Fitting a small helical binder to OsmC: a walk through the mutants

The site we look at today poses a mixed chemical problem. Much of it is greasy: the target's helices offer I50, I53, A54, L57, C58 and V61, with P130 and I131 close by. Around that surface sit polar and charged groups, including the target's E23, R68 and R133. A binder has to bury oily side chains and still satisfy the charges at the rim.

The target is the osmotically inducible protein OsmC from Synechococcales, and the binder is a 94-residue helical minibinder. Every structure and every effect on binding described here is a model's estimate, plausible perhaps, but never measured at the bench.

Target sequence: MSPQRTFQFRLRSSHAAPDRATEGLVVEFLTDSGQWEPQQLSLTMPGFRIYLIALLLCQHVYLVANAREKAIPLQQVEADFVVTTSSDWIIDSVDGDFRIRLDANASAQERNLADADAIAYMQERMKLCPISRNLPESVRKRIDLTALS

Starting binder: GGHGGLSEEEREFFREVKRILRELIEEYDDEDAEFFRFILRELDRIEERIDEEGDEDRRNARLAAVFVLAALLTMFRNGLISLEDLREFMEALS

Modelled complex:
């Protein structure tokens, strides 16, 4: 039995008509003291944290890109992102729980574009982002994407 | 360029990413070199927008794109991803 390390992040982003590109973004990291700390992206962050945030953001880029391609009226994304490693920093698992909210002012026809098939497709496309795709096969990867009603 | 919205650390970050791109432009020919020139132009645009941006959340959104791109360029230089992977990412970003 070897000790694990756990790294926890939260993400929230906002999107608006017409193009639904990311207009605002917050990433938080859970510190050793149990506090959620907003992350100012910089080269002065610890190197492994830089890598994990890039992984999360890469998945987020693919989520947004595919939602936009499908003309889904995306308004907000929320995510919980958890990475576990061995005591010597070898990644064991990556778990992402992404939730989207649709623009309440969009038509019912537009909101219905975020159906189960579209959500499943987007979830699979997120696994194909370049950073995720280059994780070793031994790493357990889970990405869950849901639409909030 | 103004410096109202960028810290010294952020400017050094942009300088380093642009340096990588200029090296790639010299190493490649034709449409591949032009692709790296395109990325360099996009970084210049993003840097200008961040300088002008007062909203912290919008600033973070633009920095996040650069953050991922920097990681991917580094992975590319080390042979971990292909040029096609970079092209696909840039399409997803735009």
């Amino acid at each position: 039995m070897s000790p694990q390390r756990t790294f926890q992040f939260r993400l929230r982003s906002s999107h608006a008509a017409p193009d639904r590109a990311t207009e605002g973004l917050v990433v938080e990291f859970l510190t050793d003291s149990g506090q959620w700390e907003p992350q100012q992206l910089s080269l002065t962050m610890p190197g492994f944290r830089i890598y994990l945030i890039a992984l999360l953001l890469c998945q987020h880029v693919y989520l947004v890109a595919n939602a936009r391609e499908k003309a889904i009226p995306l308004q907000q994304v929320e995510a919980d992102f958890v990475v576990t490693t061995s005591s010597d920093w070898i990644i064991d698992s990556v778990d992402g729980d992404f939730r989207i909210r649709l623009d309440a002012n969009a038509s019912a026809q537009e909101r219905n574009l975020a159906d189960a098939d579209a959500i499943a497709y987007m979830q699979e496309r997120m696994k194909l982002c370049p950073i995720s795709r280059n994780l070793p096969e031994s790493v357990r990867k889970r990405i869950d994407l849901t639409a909030l009603s | 360029g103004g410096h109202g919205g960028l810290s010294e650390e952020e400017r050094e970050f942009f300088r380093e990413v642009k340096r990588i791109l200029r090296e790639l432009i010299e190493e490649y020919d034709d449409e591949d070199a032009e692709f790296f020139r395109f990325i360099l132009r996009e970084l210049d645009r993003i840097e200008e927008r961040i300088d002008e941006e007062g909203d912290e959340d919008r600033r973070n959104a633009r920095l996040a794109a650069v953050f991922v791109l920097a990681a991917l360029l580094t992975m590319f230089r080390n042979g971990l991803i292909s040029l096609e992977d970079l092209r696909e990412f840039m399409e997803a970003l735009s």

Most of the binder's contacts come from its helices 3 and 4. Each mutant is built on the running best, which begins as the starting binder and changes only when a mutant is predicted to beat it.

Mutant 1. Here two mutations arrive together, A64G in helix 3 and D85E in helix 4. The pair is predicted to improve binding, so both are carried forward. A64 rests on the target's L57, and G64 leaves only faint contact there. D85 touches P130 and forms a salt bridge with R133; E85 keeps that salt bridge and adds a hydrogen bond to N134. The longer acid may help, but the pair does not tell us which mutation matters.

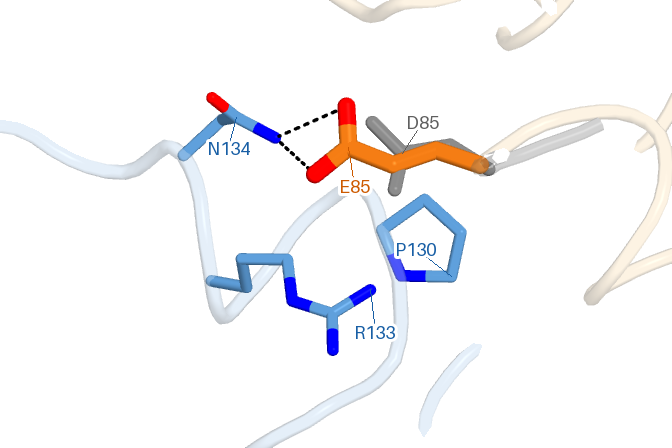
Close-up of D85E, with the old side chain gray, the new one orange, and the target's P130, R133 and N134 blue. Throughout, dashed lines are the polar contacts of just the one model drawn; the text counts only contacts that most of the models share.

Mutant 2. Next is A70V, also in helix 3. It is predicted to leave binding about where it was, and the running best stays as it is. A70 has no lasting contact with the target, and V70 only grazes L43. Elsewhere, the binder's L93 loses its contact with V61. A slightly larger greasy side chain probably finds too little surface here to matter.

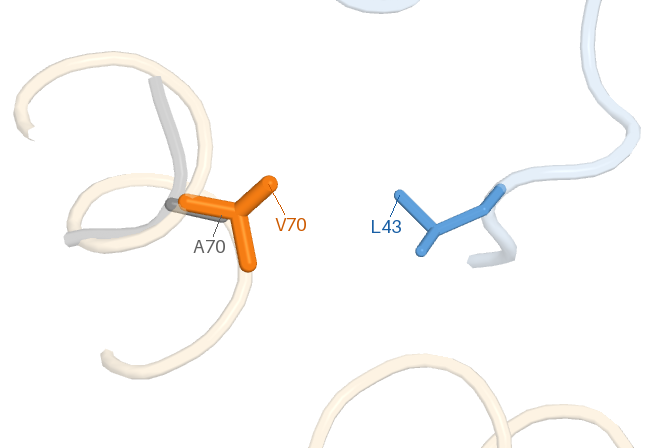
Close-up of A70V, with the target's L43.

Mutant 3. Now F89K, in helix 4. This mutation is predicted to impair binding severely, and it is dropped. In the running best, F89 lies against the target's C58, V61 and P130. With K89 the model no longer settles on a reliable complex, so there are no new contacts to read. The likely reason is that lysine brings a positive charge to a spot where an aromatic ring was covering nonpolar surface.

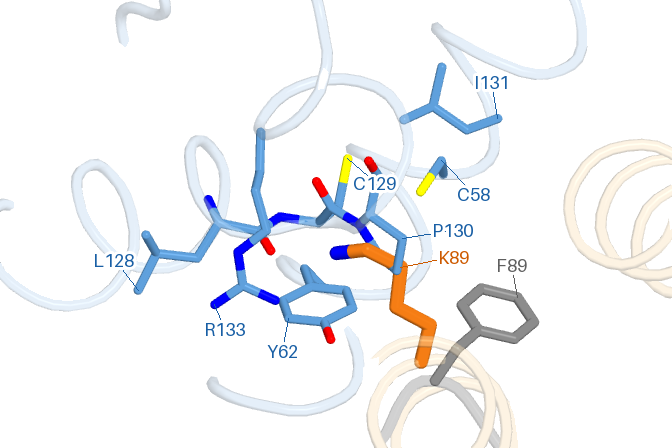
Close-up of F89K, the variant laid onto the earlier design's pose, with target residues including C58, P130, I131 and R133.

Mutant 4. G64A puts alanine back at position 64 while keeping E85. Predicted binding hardly moves, so glycine stays in the running best. G64 makes only light contact with the target's L25, L41 and L57, whereas A64 sits more firmly against L25 and L57. One methyl group adds contact but, it seems, no clear benefit.

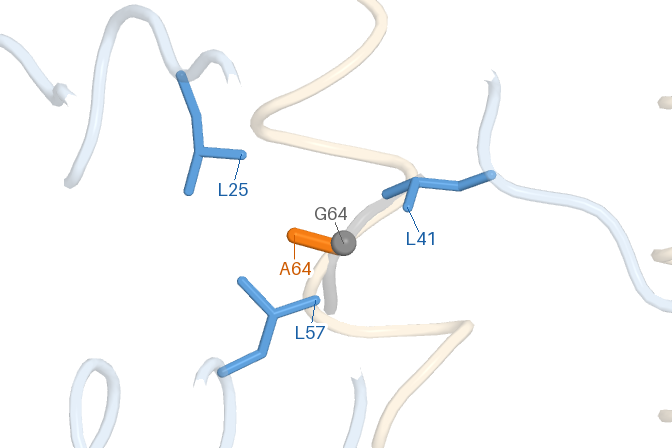
Close-up of G64A, with the target's L25, L41 and L57.

Mutant 5. A71V is a single mutation in the middle of helix 3. It is predicted to improve binding, and V71 joins the running best. A71 brushes the target's A54 and I131; V71 makes a firmer contact with A54, although the binder's M75 gives up its own contact with I131. Because the mutation stands alone, the gain belongs to it, plausibly because the larger nonpolar side chain covers more of this greasy patch.

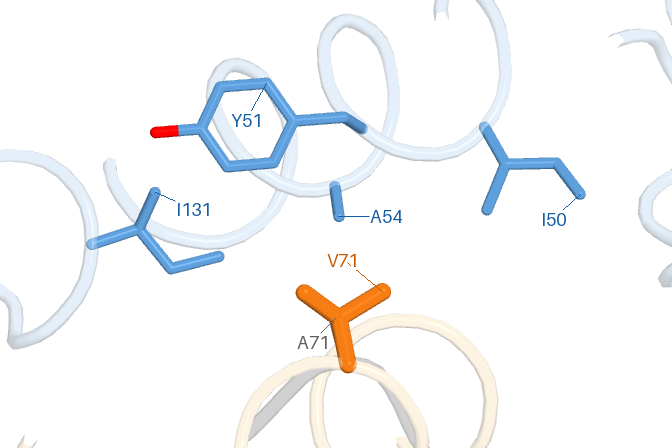
Close-up of A71V, with the target's I50, Y51, A54 and I131.

Mutant 6. A61K in helix 3 comes with L80F in the loop before helix 4. Together they are predicted to impair binding badly, and neither is kept. A61 nestles against the target's T22, E23 and G24, while L80 only skims N134. The mutant gives no dependable complex to inspect. A long lysine may be too big for the space alanine fills, even with E23 nearby, but L80F could share the blame.

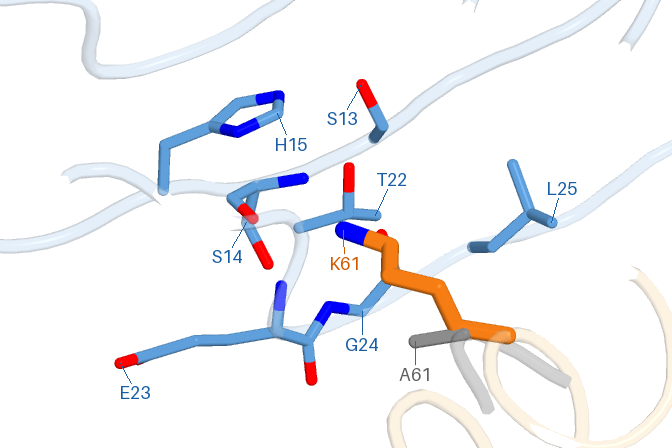
Close-up of A61K, the variant laid onto the earlier design's pose, with target residues including T22, E23 and G24.

Mutant 7. V71A returns position 71 to alanine, and S94Y changes the binder's last residue. The double mutant is predicted to impair binding, so V71 and S94 remain. A71 falls back to a light touch on A54 and I131. At the C-terminus, S94 gives a hydrogen bond from its backbone to the target's R68, and Y94 has no lasting contact at all. M75 regains I131, but F67 loses S42. Either mutation could account for the drop, though the loss of greasy contact at 71 agrees with mutant 5.

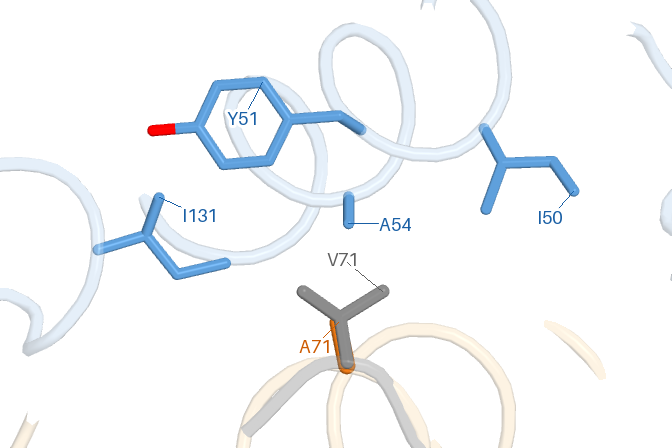
Close-up of V71A, with the target's I50, Y51, A54 and I131.

Mutant 8. Two helix 4 mutations come next, E85T and L93F. This pair is also predicted to impair binding, and the running best holds. E85 touches P130 and R133, with a salt bridge to R133 and a hydrogen bond to N134; T85 keeps only P130. L93 sits on V61, and F93 has a weaker hold there. The backbone hydrogen bond from S94 to R68 disappears too. Losing the negative charge opposite R133 is a reasonable suspect, but L93F is not ruled out.

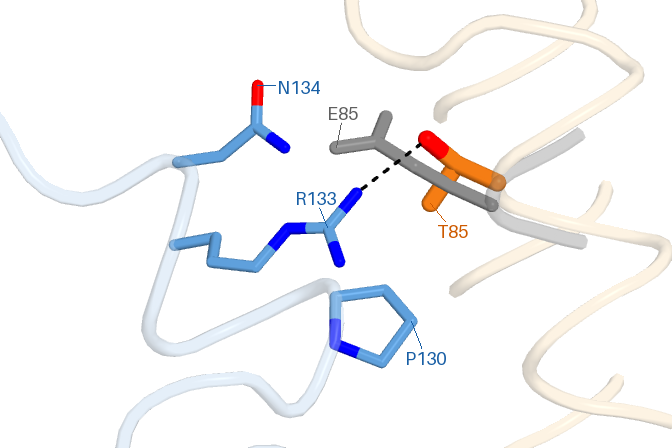
Close-up of E85T, with the target's P130, R133 and N134.

Mutant 9. E85D swaps one acid for the other. Predicted binding is essentially unchanged, and glutamate is retained. D85 keeps the salt bridge with R133 and the contact with P130 but loses the hydrogen bond to N134. M75 gains contacts with I131 and N134, while F89 loses P130. The shared negative charge probably matters more here than the length of the side chain.

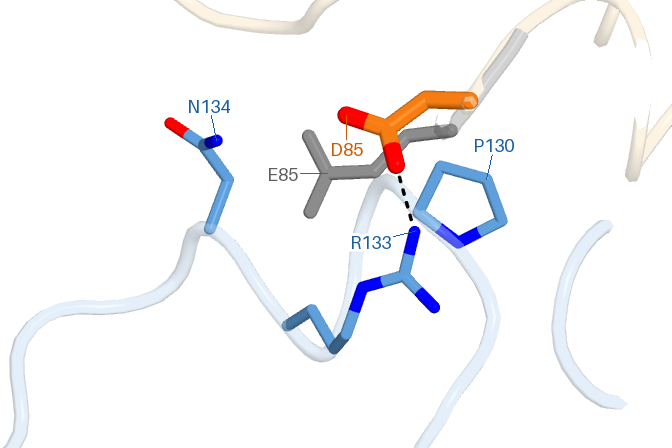
Close-up of E85D, with the target's P130, R133 and N134.

Mutant 10. G64A returns, this time with V71 in the background. Again the prediction barely shifts, and G64 stays. As before, alanine trades a faint touch on L25, L41 and L57 for firmer contact with L25 and L57. The valine at 71 does not change the verdict: position 64 accepts either small residue.

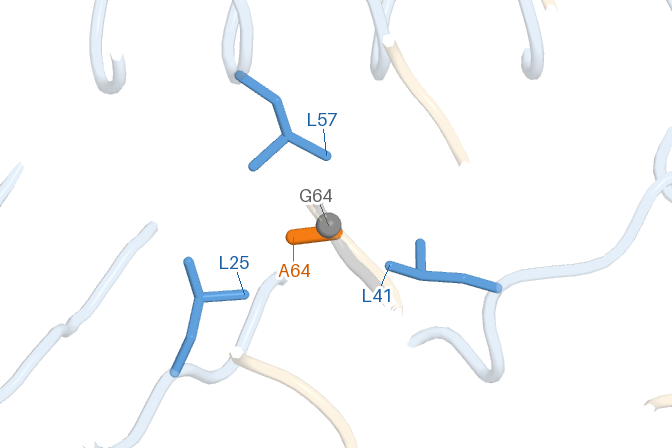
Close-up of G64A, with the target's L25, L41 and L57.

Mutant 11. E85W puts a large aromatic ring at position 85. It is predicted to impair binding severely and is discarded. The acid's contacts with P130, R133 and N134 have no readable replacement, because the model offers no trustworthy complex. Tryptophan is bulky and carries no charge to pair with R133, and either property could be the cause.

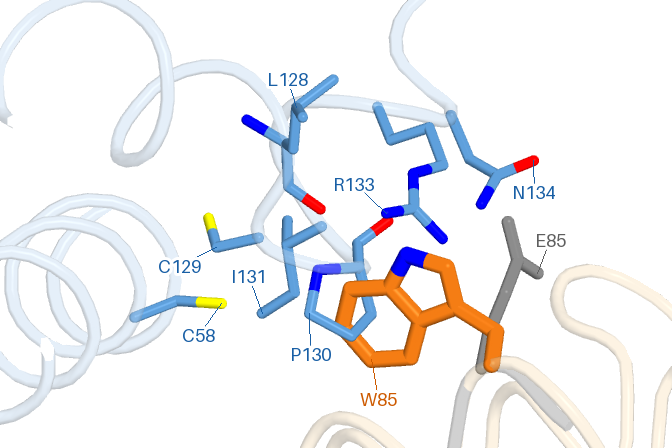
Close-up of E85W, the variant laid onto the earlier design's pose, with target residues including P130, I131, R133 and N134.

Mutant 12. D57F, at the start of the helix 3 contacts, is paired with F89Y in helix 4. Binding is predicted to stay about the same, and neither mutation is adopted. D57 has a salt bridge with the target's R12; F57 loses it but spreads over R12, S13, S14, G24, L25 and V26, and the backbone hydrogen bond with L25 survives. Y89 keeps V61 but loses C58 and P130. Gains and losses may cancel, though the pair cannot show that.

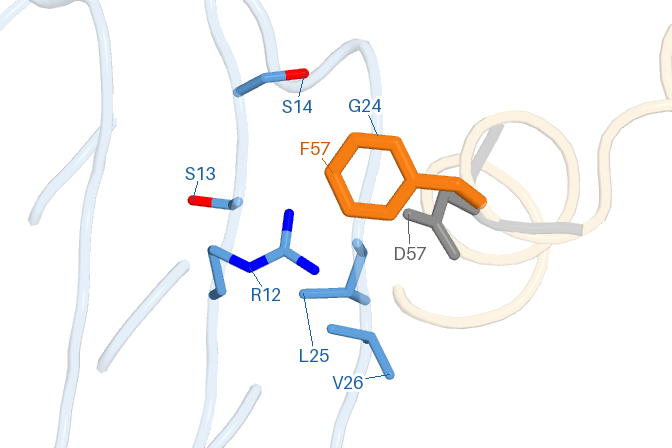
Close-up of D57F, with the target's R12, S13, S14, G24, L25 and V26.

Mutant 13. R58A trims a long, charged side chain in helix 3. The predicted effect is negligible, and R58 stays. Both arginine and alanine make only passing contact with the target's E23 and G24. Despite the opposite charges of R58 and E23, the model shows no salt bridge between them, so there is little to lose.

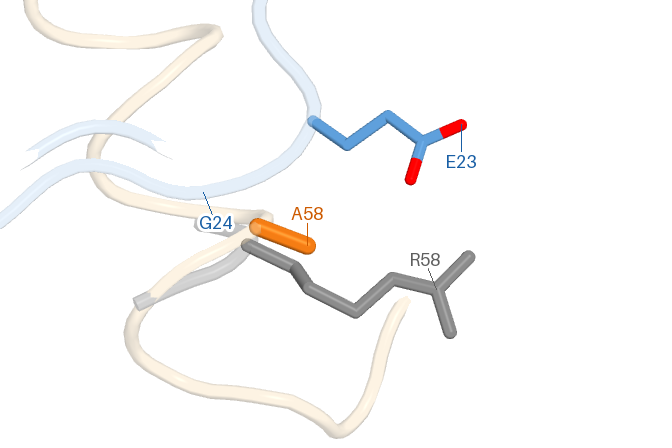
Close-up of R58A, with the target's E23 and G24.

Mutant 14. I81Q in the loop is combined with E88D in helix 4. The pair is predicted to impair binding severely, and both are rejected. I81 rests on the target's N134, and E88 forms a salt bridge with R133. No reliable complex remains to show what replaces them. E88D keeps the charge and I81Q gives up a greasy side chain for a polar one, but the data do not separate the two.

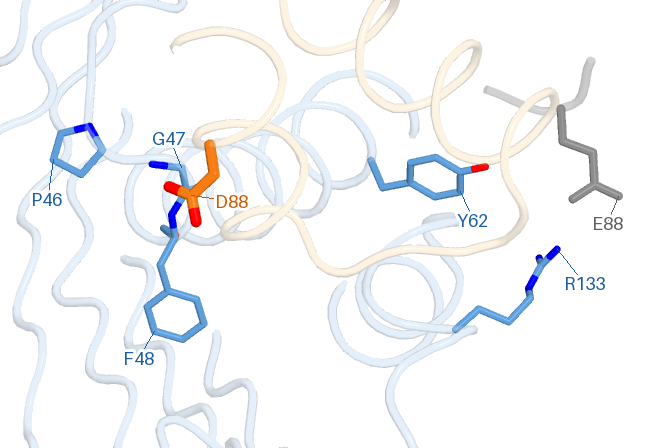
Close-up of E88D, the variant laid onto the earlier design's pose, with target residues including F48, Y62 and R133.

Mutant 15. V68P in helix 3 travels with L80R in the loop. Together they are predicted to improve binding, and both enter the running best. The direct contacts hardly explain it: P68 covers L57 and C58 just as V68 does, and R80 skims N134 just as L80 does. The new contacts lie elsewhere, from E9 to Q40 and S42 and from F67 to L57. Proline is usually awkward inside a helix, so this result deserves extra caution.

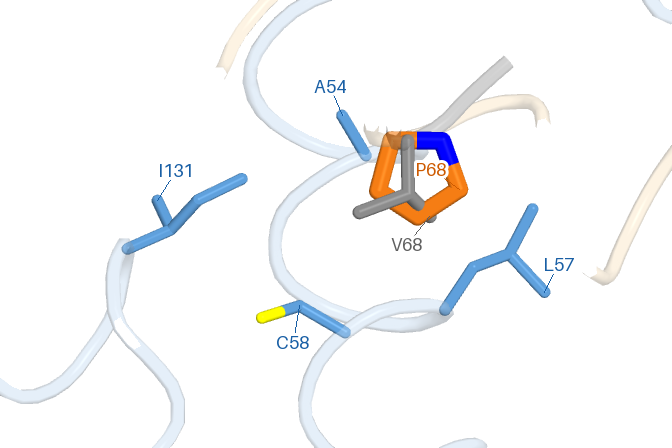
Close-up of V68P, with the target's A54, L57, C58 and I131.

That last mutant is the overall best. It carries A64G, V68P, A71V, L80R and D85E, and its predicted binding is far better than the starting binder's.

Final binder: GGHGGLSEEEREFFREVKRILRELIEEYDDEDAEFFRFILRELDRIEERIDEEGDEDRRNARLGAVFPLAVLLTMFRNGRISLEELREFMEALS

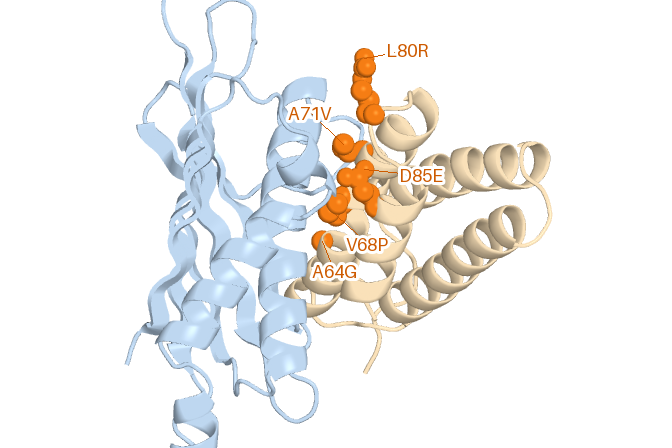
The whole final complex, target pale blue and binder pale orange, with the side chains that differ from the start shown as orange spheres.

So what does this target want from a binder? The predictions favor a greasy core from helix 3, where F67, P68, V71 and L72 cover the target's nonpolar surface between L41 and I131. Position 71 is the clearest lesson: valine beats alanine when tested alone. Position 89, facing C58, V61 and P130, favors an aromatic ring. Lysine fails there by itself, while tyrosine is tolerated, at least alongside D57F.

Opposite the target's R133, position 85 favors an acid. Glutamate and aspartate are predicted to do about equally well, tryptophan does far worse, and threonine does worse in company with L93F. E88 also pairs with R133 and, like I81, is best left alone until the two are tested separately.

Position 61, close to T22, E23 and G24, seems to want a small residue, though lysine was tried only with L80F. Position 64 takes glycine or alanine, and positions 58 and 70 offer little to gain from the changes tried. The benefit of V68P with L80R belongs to the pair until each is tested alone. Above all, the predictions advise against putting a lone positive charge on the greasy patch or removing the negative charge that faces R133.